Antibody side chains against an acidic site on a MazG-like protein

An acidic surface with exposed hydrophobic side chains asks a binder to accommodate charge while covering nonpolar patches. Such a site, formed by helices and loops of a MazG-like nucleotide pyrophosphohydrolase family protein, was the target for an antibody Fv. Nothing was measured in the laboratory: all structures and outcomes were computed predictions.

Target sequence: MAVRPTEKWRHDADVLWRRPEPLLELIDEAFGAFEGEVAGLGEDPDDEKVFDVIRRVVVELNVLDQEHGAAFDEVDRADLCAYIEEVLTEHGIDLPALAERRGIKPSEITDEWREW

Starting Fv: VH: EVQLQQSGAELVKPGASVKLSCKASGYFNTIVNSYWVKQRPGQGPEWIGEINTKRDRIKFNEKFKSKATLTVDKSSSTAYIQLSSLTSEDSAVYYCSSPVPDSETVDGGKYWGQGTTLTVSS VL: DVVMTQTPKFLLVSAGDRVTITCKASQSTMKAIAWYQQKPGQSPKLLIYYTSYPFTGVPDRFTGSGYGTDFTFTISAVQAEDLAVYFCQQFGNQNSTFGGGTKLEIK

In silico complex, binder last:
């Protein structure tokens, strides 16, 4: 089971001054919605439904980043993107195939909408 | 409280340009992103746009895209809005808002400056 | 652009009354709503951010709720110093937008 980056971040004392608990709670709410939407995709979902789910969580994270003073650094970005990919993969989404059909690399599935 | 200090009132003629400032002050103040807002008497605020220097991104309300220019001087912790081709419709109070870092409020701690009154008089 | 329809525009109430102000967004803003208080001659002050989180020092009588397009701001027991105009703001879309405001007067 994928572990949310916020669990790791809550235990990192140096990060806490940049990521207070209200921000972490908002990220957890975004991921809760994302996880529910991924679980609800069913078997063999249309590519556009998968990308819509990705878009929604990425856009919500855009808002959190912006409203908290560009909160996410490069390590945070890597953690957030890896988590999104892990949740999709755990629910049977073949990311390499999805990305190939879209003409992108698997590592780029968030790039179209991501502002962080 | 006063953690964003805006420049003083301006009286300008139609057709001129003006540059308004918003300086972050106090303990550990830094401007990473800032919003600008216009408010005419008896009306609600209008969001003009925002600038984020960490992301190198500026967003504008389309209404203001050709009217306003947003910049930040990081060394002085000062945000600026320049308004061009002024008309009487530009007469308003202009506010800046920015996250103000401190140990308790940095994440949702958007404070507003006291506002700068701009009067465009023919 | 997201239109924020704020109601009511005016309230005249007694001290101790419960006040409810609503904002309806023309498009989903998820939870990206803030509520502000603006007293005469002052700049707006943030009371509630991201729908329901109080800003530091905001009294418990001020609360917010909602999701998507429908948002509510409540003052549980109005006090004399609450005389102000109240605004919602959405920031979950490309352009941020404000509601038209609610003027609160106390008898």
């Amino acid at each position: 089971m994928a572990v949310r980056p916020t669990e790791k971040w809550r235990h990192d004392a140096d990060v806490l001054w940049r990521r207070p608990e209200p921000l972490l709670e908002l990220i957890d709410e975004a991921f809760g919605a994302f996880e529910g939407e991924v679980a609800g995709l069913g078997e063999d979902p249309d590519d556009e439904k998968v990308f819509d789910v990705i878009r929604r969580v990425v856009v919500e994270l855009n808002v959190l980043d912006q409203e908290h003073g560009a909160a996410f650094d490069e390590v945070d970005r890597a953690d957030l993107c890896a988590y999104i990919e892990e949740v999709l993969t755990e629910h049977g989404i073949d990311l390499p195939a999805l990305a190939e059909r879209r003409g992108i690399k698997p590592s780029e599935i968030t790039d179209e909408w991501r502002e962080w | 409280e006063v953690q964003l200090q805006q420049s003083g009132a301006e009286l300008v003629k139609p057709g001129a340009s003006v540059k308004l400032s918003c300086k972050a002050s106090g303990y550990f103040n830094t401007i990473v992103n800032s919003y600008w807002v216009k408010q005419r008497p008896g009306q609600g605020p209008e969001w003009i746009g925002e600038i984020n220097t960490k992301r190198d991104r500026i967003k504008f309300n389309e209404k203001f895209k050709s009217k306003a220019t947003l910049t930040v001087d990081k060394s002085s912790s000062t945000a600026y809005i320049q308004l061009s081709s002024l008309t009487s419709e530009d007469s308003a109070v202009y506010y800046c808002s920015s996250p103000v870092p401190d140990s308790e409020t940095v994440d949702g701690g958007k404070y507003w400056g006291q506002g700068t009154t701009l009067t465009v008089s023919s | 652009d997201v239109v924020m329809t704020q109601t009511p525009k005016f309230l005249l109430v007694s001290a101790g009354d419960r006040v409810t102000i609503t904002c309806k967004a023309s498009q989903s803003t998820m939870k990206a709503i803030a509520w502000y208080q603006q007293k005469p001659g002052q700049s707006p002050k943030l009371l509630i951010y991201y729908t329901s989180y109080p800003f530091t020092g905001v009294p418990d009588r001020f609360t917010g709720s909602g999701y998507g397009t429908d948002f509510t701001f409540t003052i549980s027991a109005v006090q004399a110093e609450d005389l102000a105009v109240y605004f919602c703001q959405q920031f979950g879309n490309q352009n941020s937008t404000f509601g038209g405001g609610t003027k609160l007067e106390i008898k």

Numbering is sequential along each chain. Binder residues are marked VH or VL, and unmarked residues belong to the target. Each variant was built on and compared with the incumbent, the best design at that point.

The first variant, VH Val32Pro/Asp107Asn, replaced a valine that grazed Gly69 and Ala70 and an aspartate with no stable contact. Predicted affinity was higher, and it became the incumbent. The proline rested against Gly69, while the asparagine met Pro22 and hydrogen-bonded to His68. Removing a negative charge near an acidic surface may have helped, although neither mutation was tested alone.

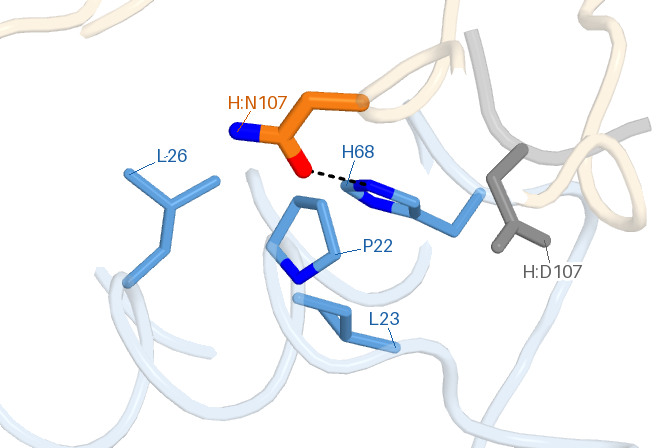
VH Asp107Asn near Pro22 and His68, with the old binder overlaid on the new pose (old side chain gray, new orange, target blue). Dashes in these pictures mark polar contacts in a single prediction; the description keeps to bonds found in a majority of the models.

VH Arg55Lys was paired with VL Gly92Ser. The arginine formed a salt bridge with Asp65, hydrogen-bonded to the Phe72 backbone and lay against Ala70 and Trp116; the glycine only brushed Val63. The pair was predicted to impair binding severely. Neither replacement made more than glancing contact. Lysine retained the charge, so the loss probably reflected the missing guanidinium group, which can stack and donate several hydrogen bonds at once.

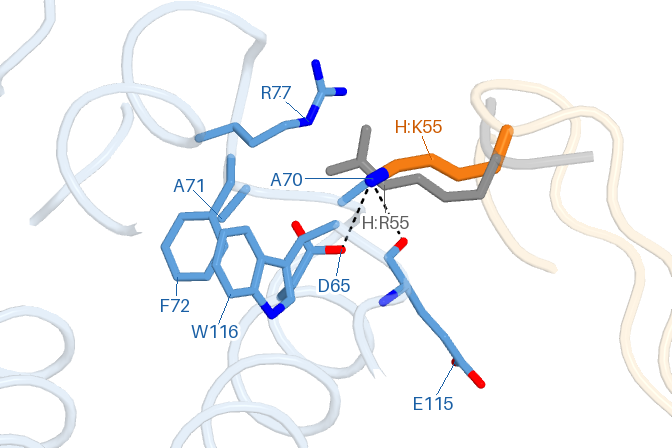
VH Arg55Lys with Asp65, Ala70, Phe72 and Trp116.

VH Arg55His/Asn107Met with VL Tyr49Trp altered the same arginine, the asparagine beside Pro22 and His68, and a framework tyrosine hydrogen-bonded to Glu67. Predicted affinity was far lower. The complex could not be modelled reliably, leaving no new contacts to interpret. The result was consistent with a need for VH Arg55, but any of the three mutations could have contributed.

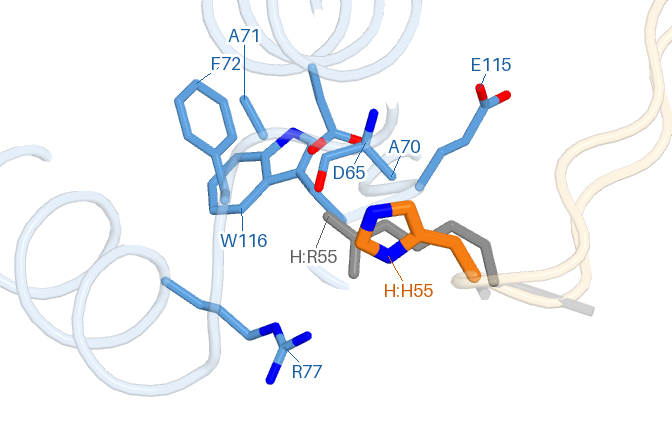
VH Arg55His, placed on the earlier design's pose, near Asp65, Phe72 and Trp116.

VH Lys110Arg exchanged the cation in a CDR-H3 salt bridge with Glu67. This was predicted to impair binding. Arginine kept the bridge, but VH Lys59 lost a hydrogen bond to Gln66 and VH Asn107 left Pro22, while VL Tyr50 and VL Tyr53 gained contacts. The bulkier group may have shifted the fit, though these mixed changes gave no clear explanation.

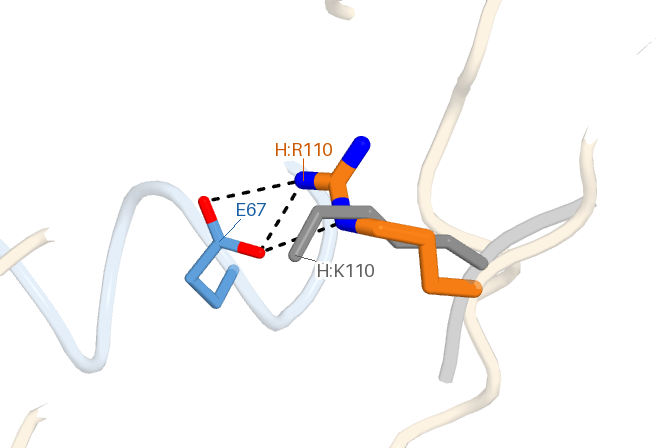
VH Lys110Arg beside Glu67.

VH Pro99Thr replaced a proline lying against Glu67 and Gly69, and predicted affinity was lower. Threonine touched Glu67 and His68 instead, and VH Asn107 again left Pro22, despite the same gains at the VL tyrosines. The proline ring may have helped hold CDR-H3 in shape.

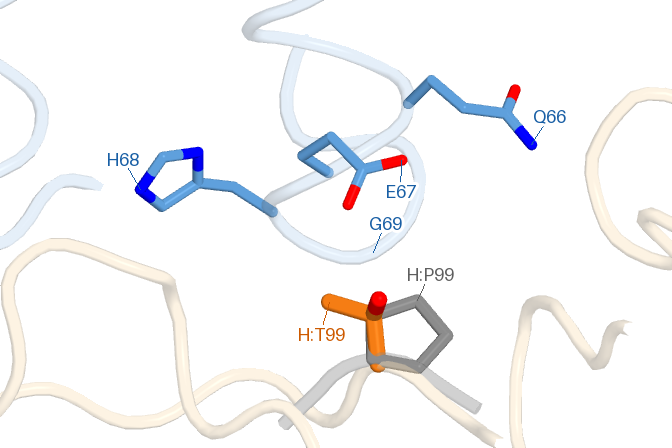
VH Pro99Thr with Glu67, His68 and Gly69.

VL Gly92Leu added a side chain where glycine had scarcely reached Val63. The mutation was predicted to improve binding and was retained. Leucine settled against Val59, probably covering a nonpolar patch that the smaller serine had only skimmed. VL Tyr50 and VL Tyr53 also gained hydrogen bonds to Glu60 and Glu29, but these had appeared in the two preceding variants as well.

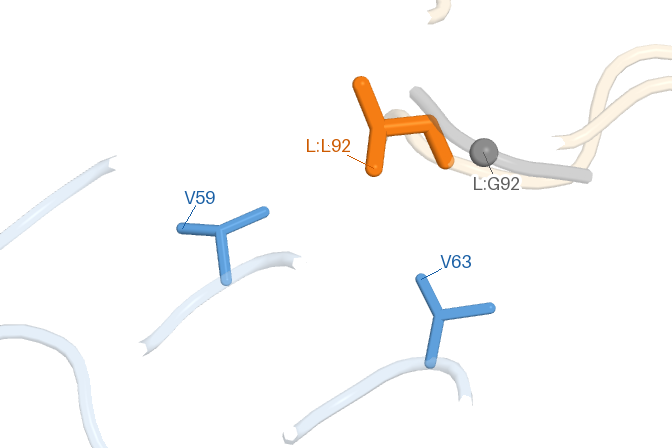
VL Gly92Leu with Val59 and Val63.

VH Asn33Ile was combined with VL Lys31Arg/Ser96Arg. The asparagine hydrogen-bonded to the Gln66 backbone, the lysine paired with Glu29, and the serine had no lasting contact. Predicted affinity was higher, and all three were carried forward. Isoleucine lay across Gln66, Gly69 and Ala70, VL Arg31 kept the salt bridge, and VL Arg96 merely grazed Gln66. VH Tyr35 gained a hydrogen bond to Gln66 as VH Lys59 lost one. Broader nonpolar coverage and added positive charge were both plausible causes.

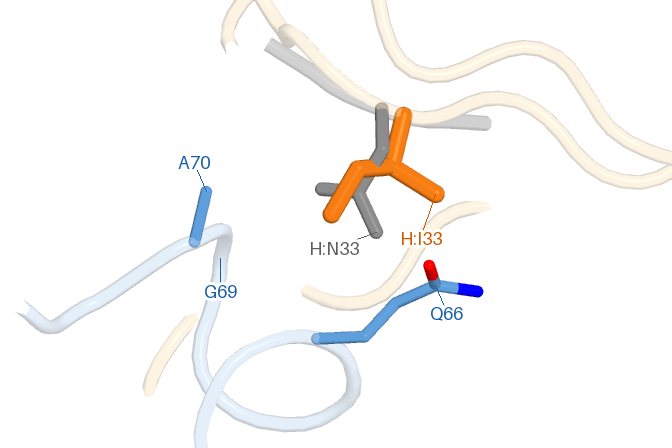
VH Asn33Ile with Gln66, Gly69 and Ala70.

VH Val106Asn changed a residue that had touched Pro20 in the starting design but no longer did so consistently. Predicted affinity was essentially unchanged, and the incumbent stood. Asparagine only skirted Pro20 and Pro22, suggesting a peripheral position.

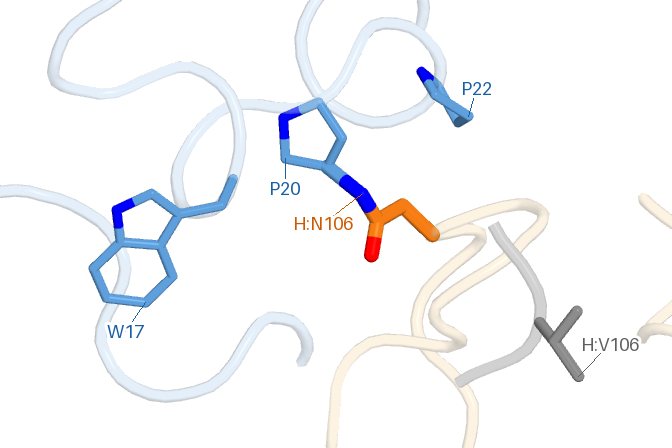
VH Val106Asn near Pro20 and Pro22, with the old binder overlaid on the new pose.

In VH Arg57His/Ser103Met, the outgoing arginine lay along Glu115 and hydrogen-bonded to its backbone, and the serine brushed Pro20. Little change in binding was predicted, so neither mutation was kept. Histidine hydrogen-bonded to Gln66, methionine reached Trp17, and VL Arg96 paired with Glu67. These gains may have offset the lost contacts, or none mattered much.

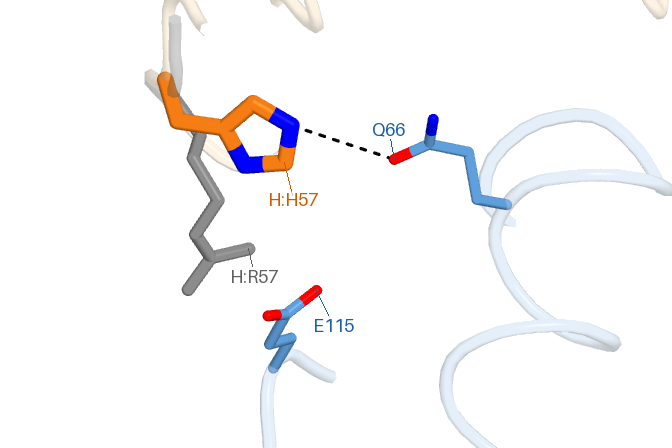
VH Arg57His with Gln66 and Glu115.

VH Pro101Phe/Gly108Tyr put aromatic rings in place of a proline touching His68 and a glycine without a steady partner. This variant was predicted to improve binding and became the incumbent. Phenylalanine met Trp17 and Pro20, while tyrosine covered His68 and Gly69 and hydrogen-bonded to the His68 backbone. VH Arg55 regained contact with Ala70, and VH Asn107 with Pro22. Together, the rings probably buried surface that the smaller residues had left open.

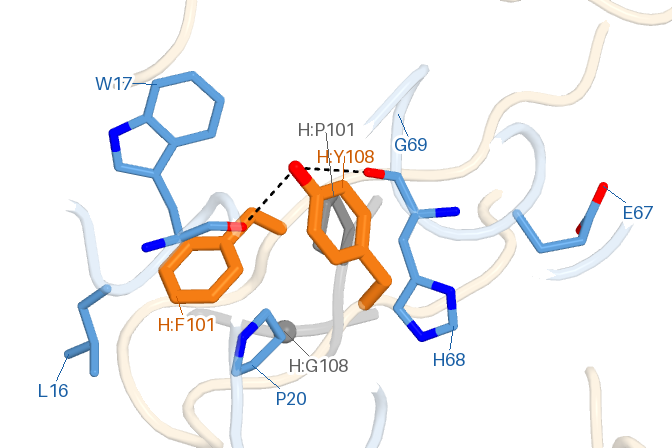
VH Pro101Phe/Gly108Tyr near Trp17, Pro20, His68 and Gly69, with the old binder overlaid on the new pose.

VL Thr29Val/Met30Leu replaced a threonine with no persistent contact and a methionine resting on Arg56 and Glu60. Predicted affinity stayed about level, and the pair was set aside. Valine remained off the target and leucine kept both contacts, apparently serving as well as methionine.

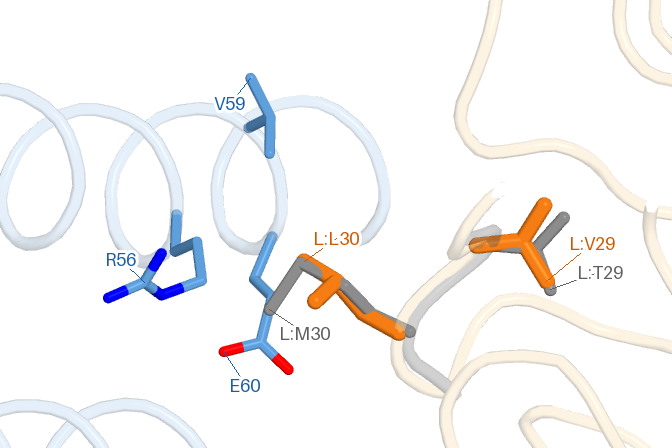
VL Thr29Val/Met30Leu near Arg56, Val59 and Glu60.

VL Met30Leu/Ile33Val repeated the methionine mutation and shortened an isoleucine that had no regular target contact. The incumbent remained, with no appreciable difference in predicted binding. Leucine now touched only Arg56 and valine made no stable contact, so contact with Glu60 from this position seemed dispensable.

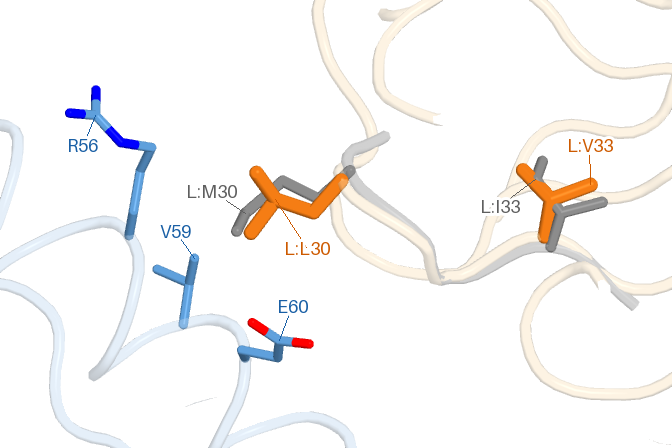
VL Met30Leu/Ile33Val near Arg56, Val59 and Glu60.

VH Ser103Glu accompanied VL Tyr53Ala/Phe91Lys. The serine had no firm contact, the tyrosine lay on Leu26 and hydrogen-bonded to Glu29, and the phenylalanine covered Val63 and Glu67. The combination was predicted to impair binding. Glutamate found no partner, and alanine hardly reached Leu26. Lysine formed a salt bridge with Glu67 but left Val63, and VH Tyr35 lost its hydrogen bonds to Gln66 and Glu67. The new ion pair probably could not make up for two missing rings, and the added acid may also have been unfavorable.

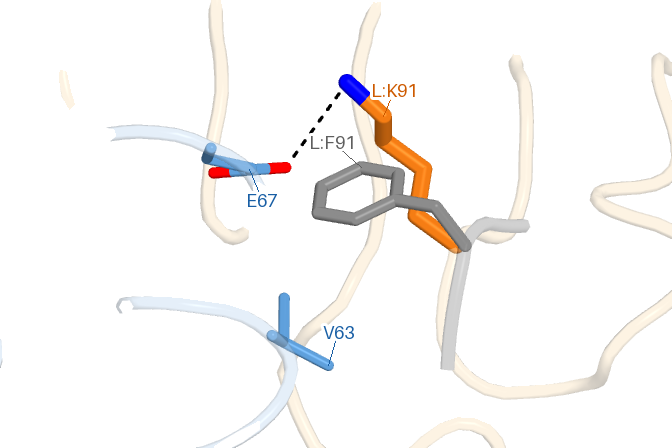
VL Phe91Lys with Val63 and Glu67.

VH Arg57Met, on its own, replaced the arginine that ran along Glu115 and bonded to its backbone. Predicted affinity was about the same, and the incumbent was kept. Methionine preserved the nonpolar contact without the hydrogen bond. As histidine had also been tolerated, this position appeared to need no positive charge.

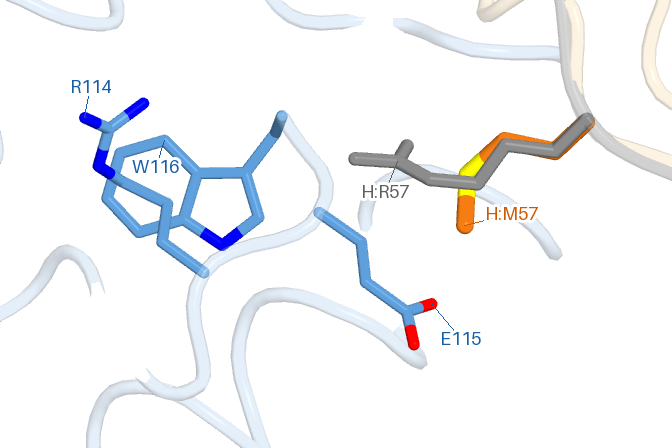
VH Arg57Met with Arg114, Glu115 and Trp116.

VH Tyr108Leu with VL Tyr49Phe changed the tyrosine covering His68 and Gly69 and a framework tyrosine that by then only grazed Pro22 and Leu26. Lower affinity was predicted. Leucine touched His68 but lost Gly69 and the backbone hydrogen bond, while phenylalanine met Glu67. Contacts from VH Ile33 to Ala70, VH Phe101 to Trp17 and VH Asn107 to Pro22 also disappeared. VH Tyr108 may have braced its neighbors, although the VL mutation could have contributed.

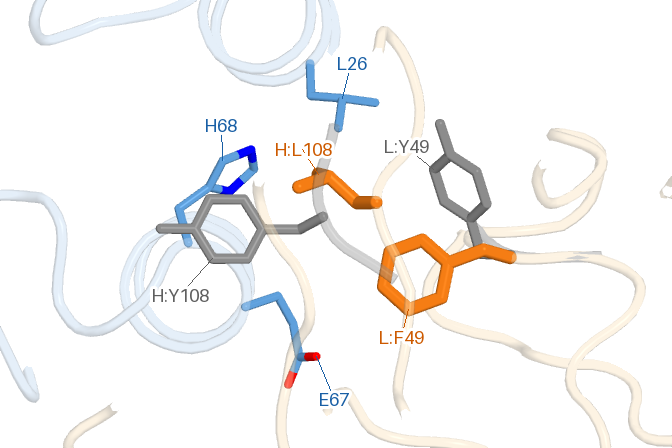
VH Tyr108Leu and VL Tyr49Phe near Leu26, Glu67 and His68, with the old binder overlaid on the new pose.

The best design carried VH Val32Pro/Asn33Ile/Pro101Phe/Asp107Asn/Gly108Tyr and VL Lys31Arg/Gly92Leu/Ser96Arg. Its predicted affinity was far higher than that of the starting Fv, and its interface was modelled with confidence.

Final Fv: VH: EVQLQQSGAELVKPGASVKLSCKASGYFNTIPISYWVKQRPGQGPEWIGEINTKRDRIKFNEKFKSKATLTVDKSSSTAYIQLSSLTSEDSAVYYCSSPVFDSETVNYGKYWGQGTTLTVSS VL: DVVMTQTPKFLLVSAGDRVTITCKASQSTMRAIAWYQQKPGQSPKLLIYYTSYPFTGVPDRFTGSGYGTDFTFTISAVQAEDLAVYFCQQFLNQNRTFGGGTKLEIK

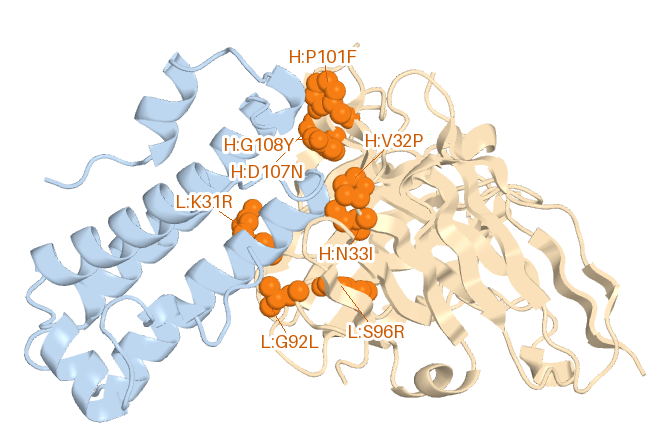
The final complex, with the target pale blue, the binder pale orange and side chains that differ from the start as orange spheres.

Overall, the predictions favored a few precisely placed cations amid broad nonpolar coverage. The preferred cations were VH Arg55, between Asp65, Phe72 and Trp116, and VH Lys110, opposite Glu67. Along the stretch from Gln66 to Ala70, the favored design used VH Pro32, Ile33 and Pro99 for close packing and VH Tyr35 and Tyr108 for rings that also hydrogen-bond. VH Phe101 and neutral VH Asn107 covered Trp17, Pro20 and Pro22. On the helical face, nonpolar VL Leu92 and Phe91 suited Val59 and Val63, while VL Tyr50 and Tyr53 combined contact with Leu26 and hydrogen bonds to Glu60 and Glu29. VH positions 57 and 106 and VL position 30 tolerated the replacements tried.

Although several mutations were tested only in combination, the predictions argued against treating lysine and arginine as interchangeable at VH 55 and 110, removing VH Pro99, or trading interface aromatics for smaller or charged side chains, even to gain a salt bridge.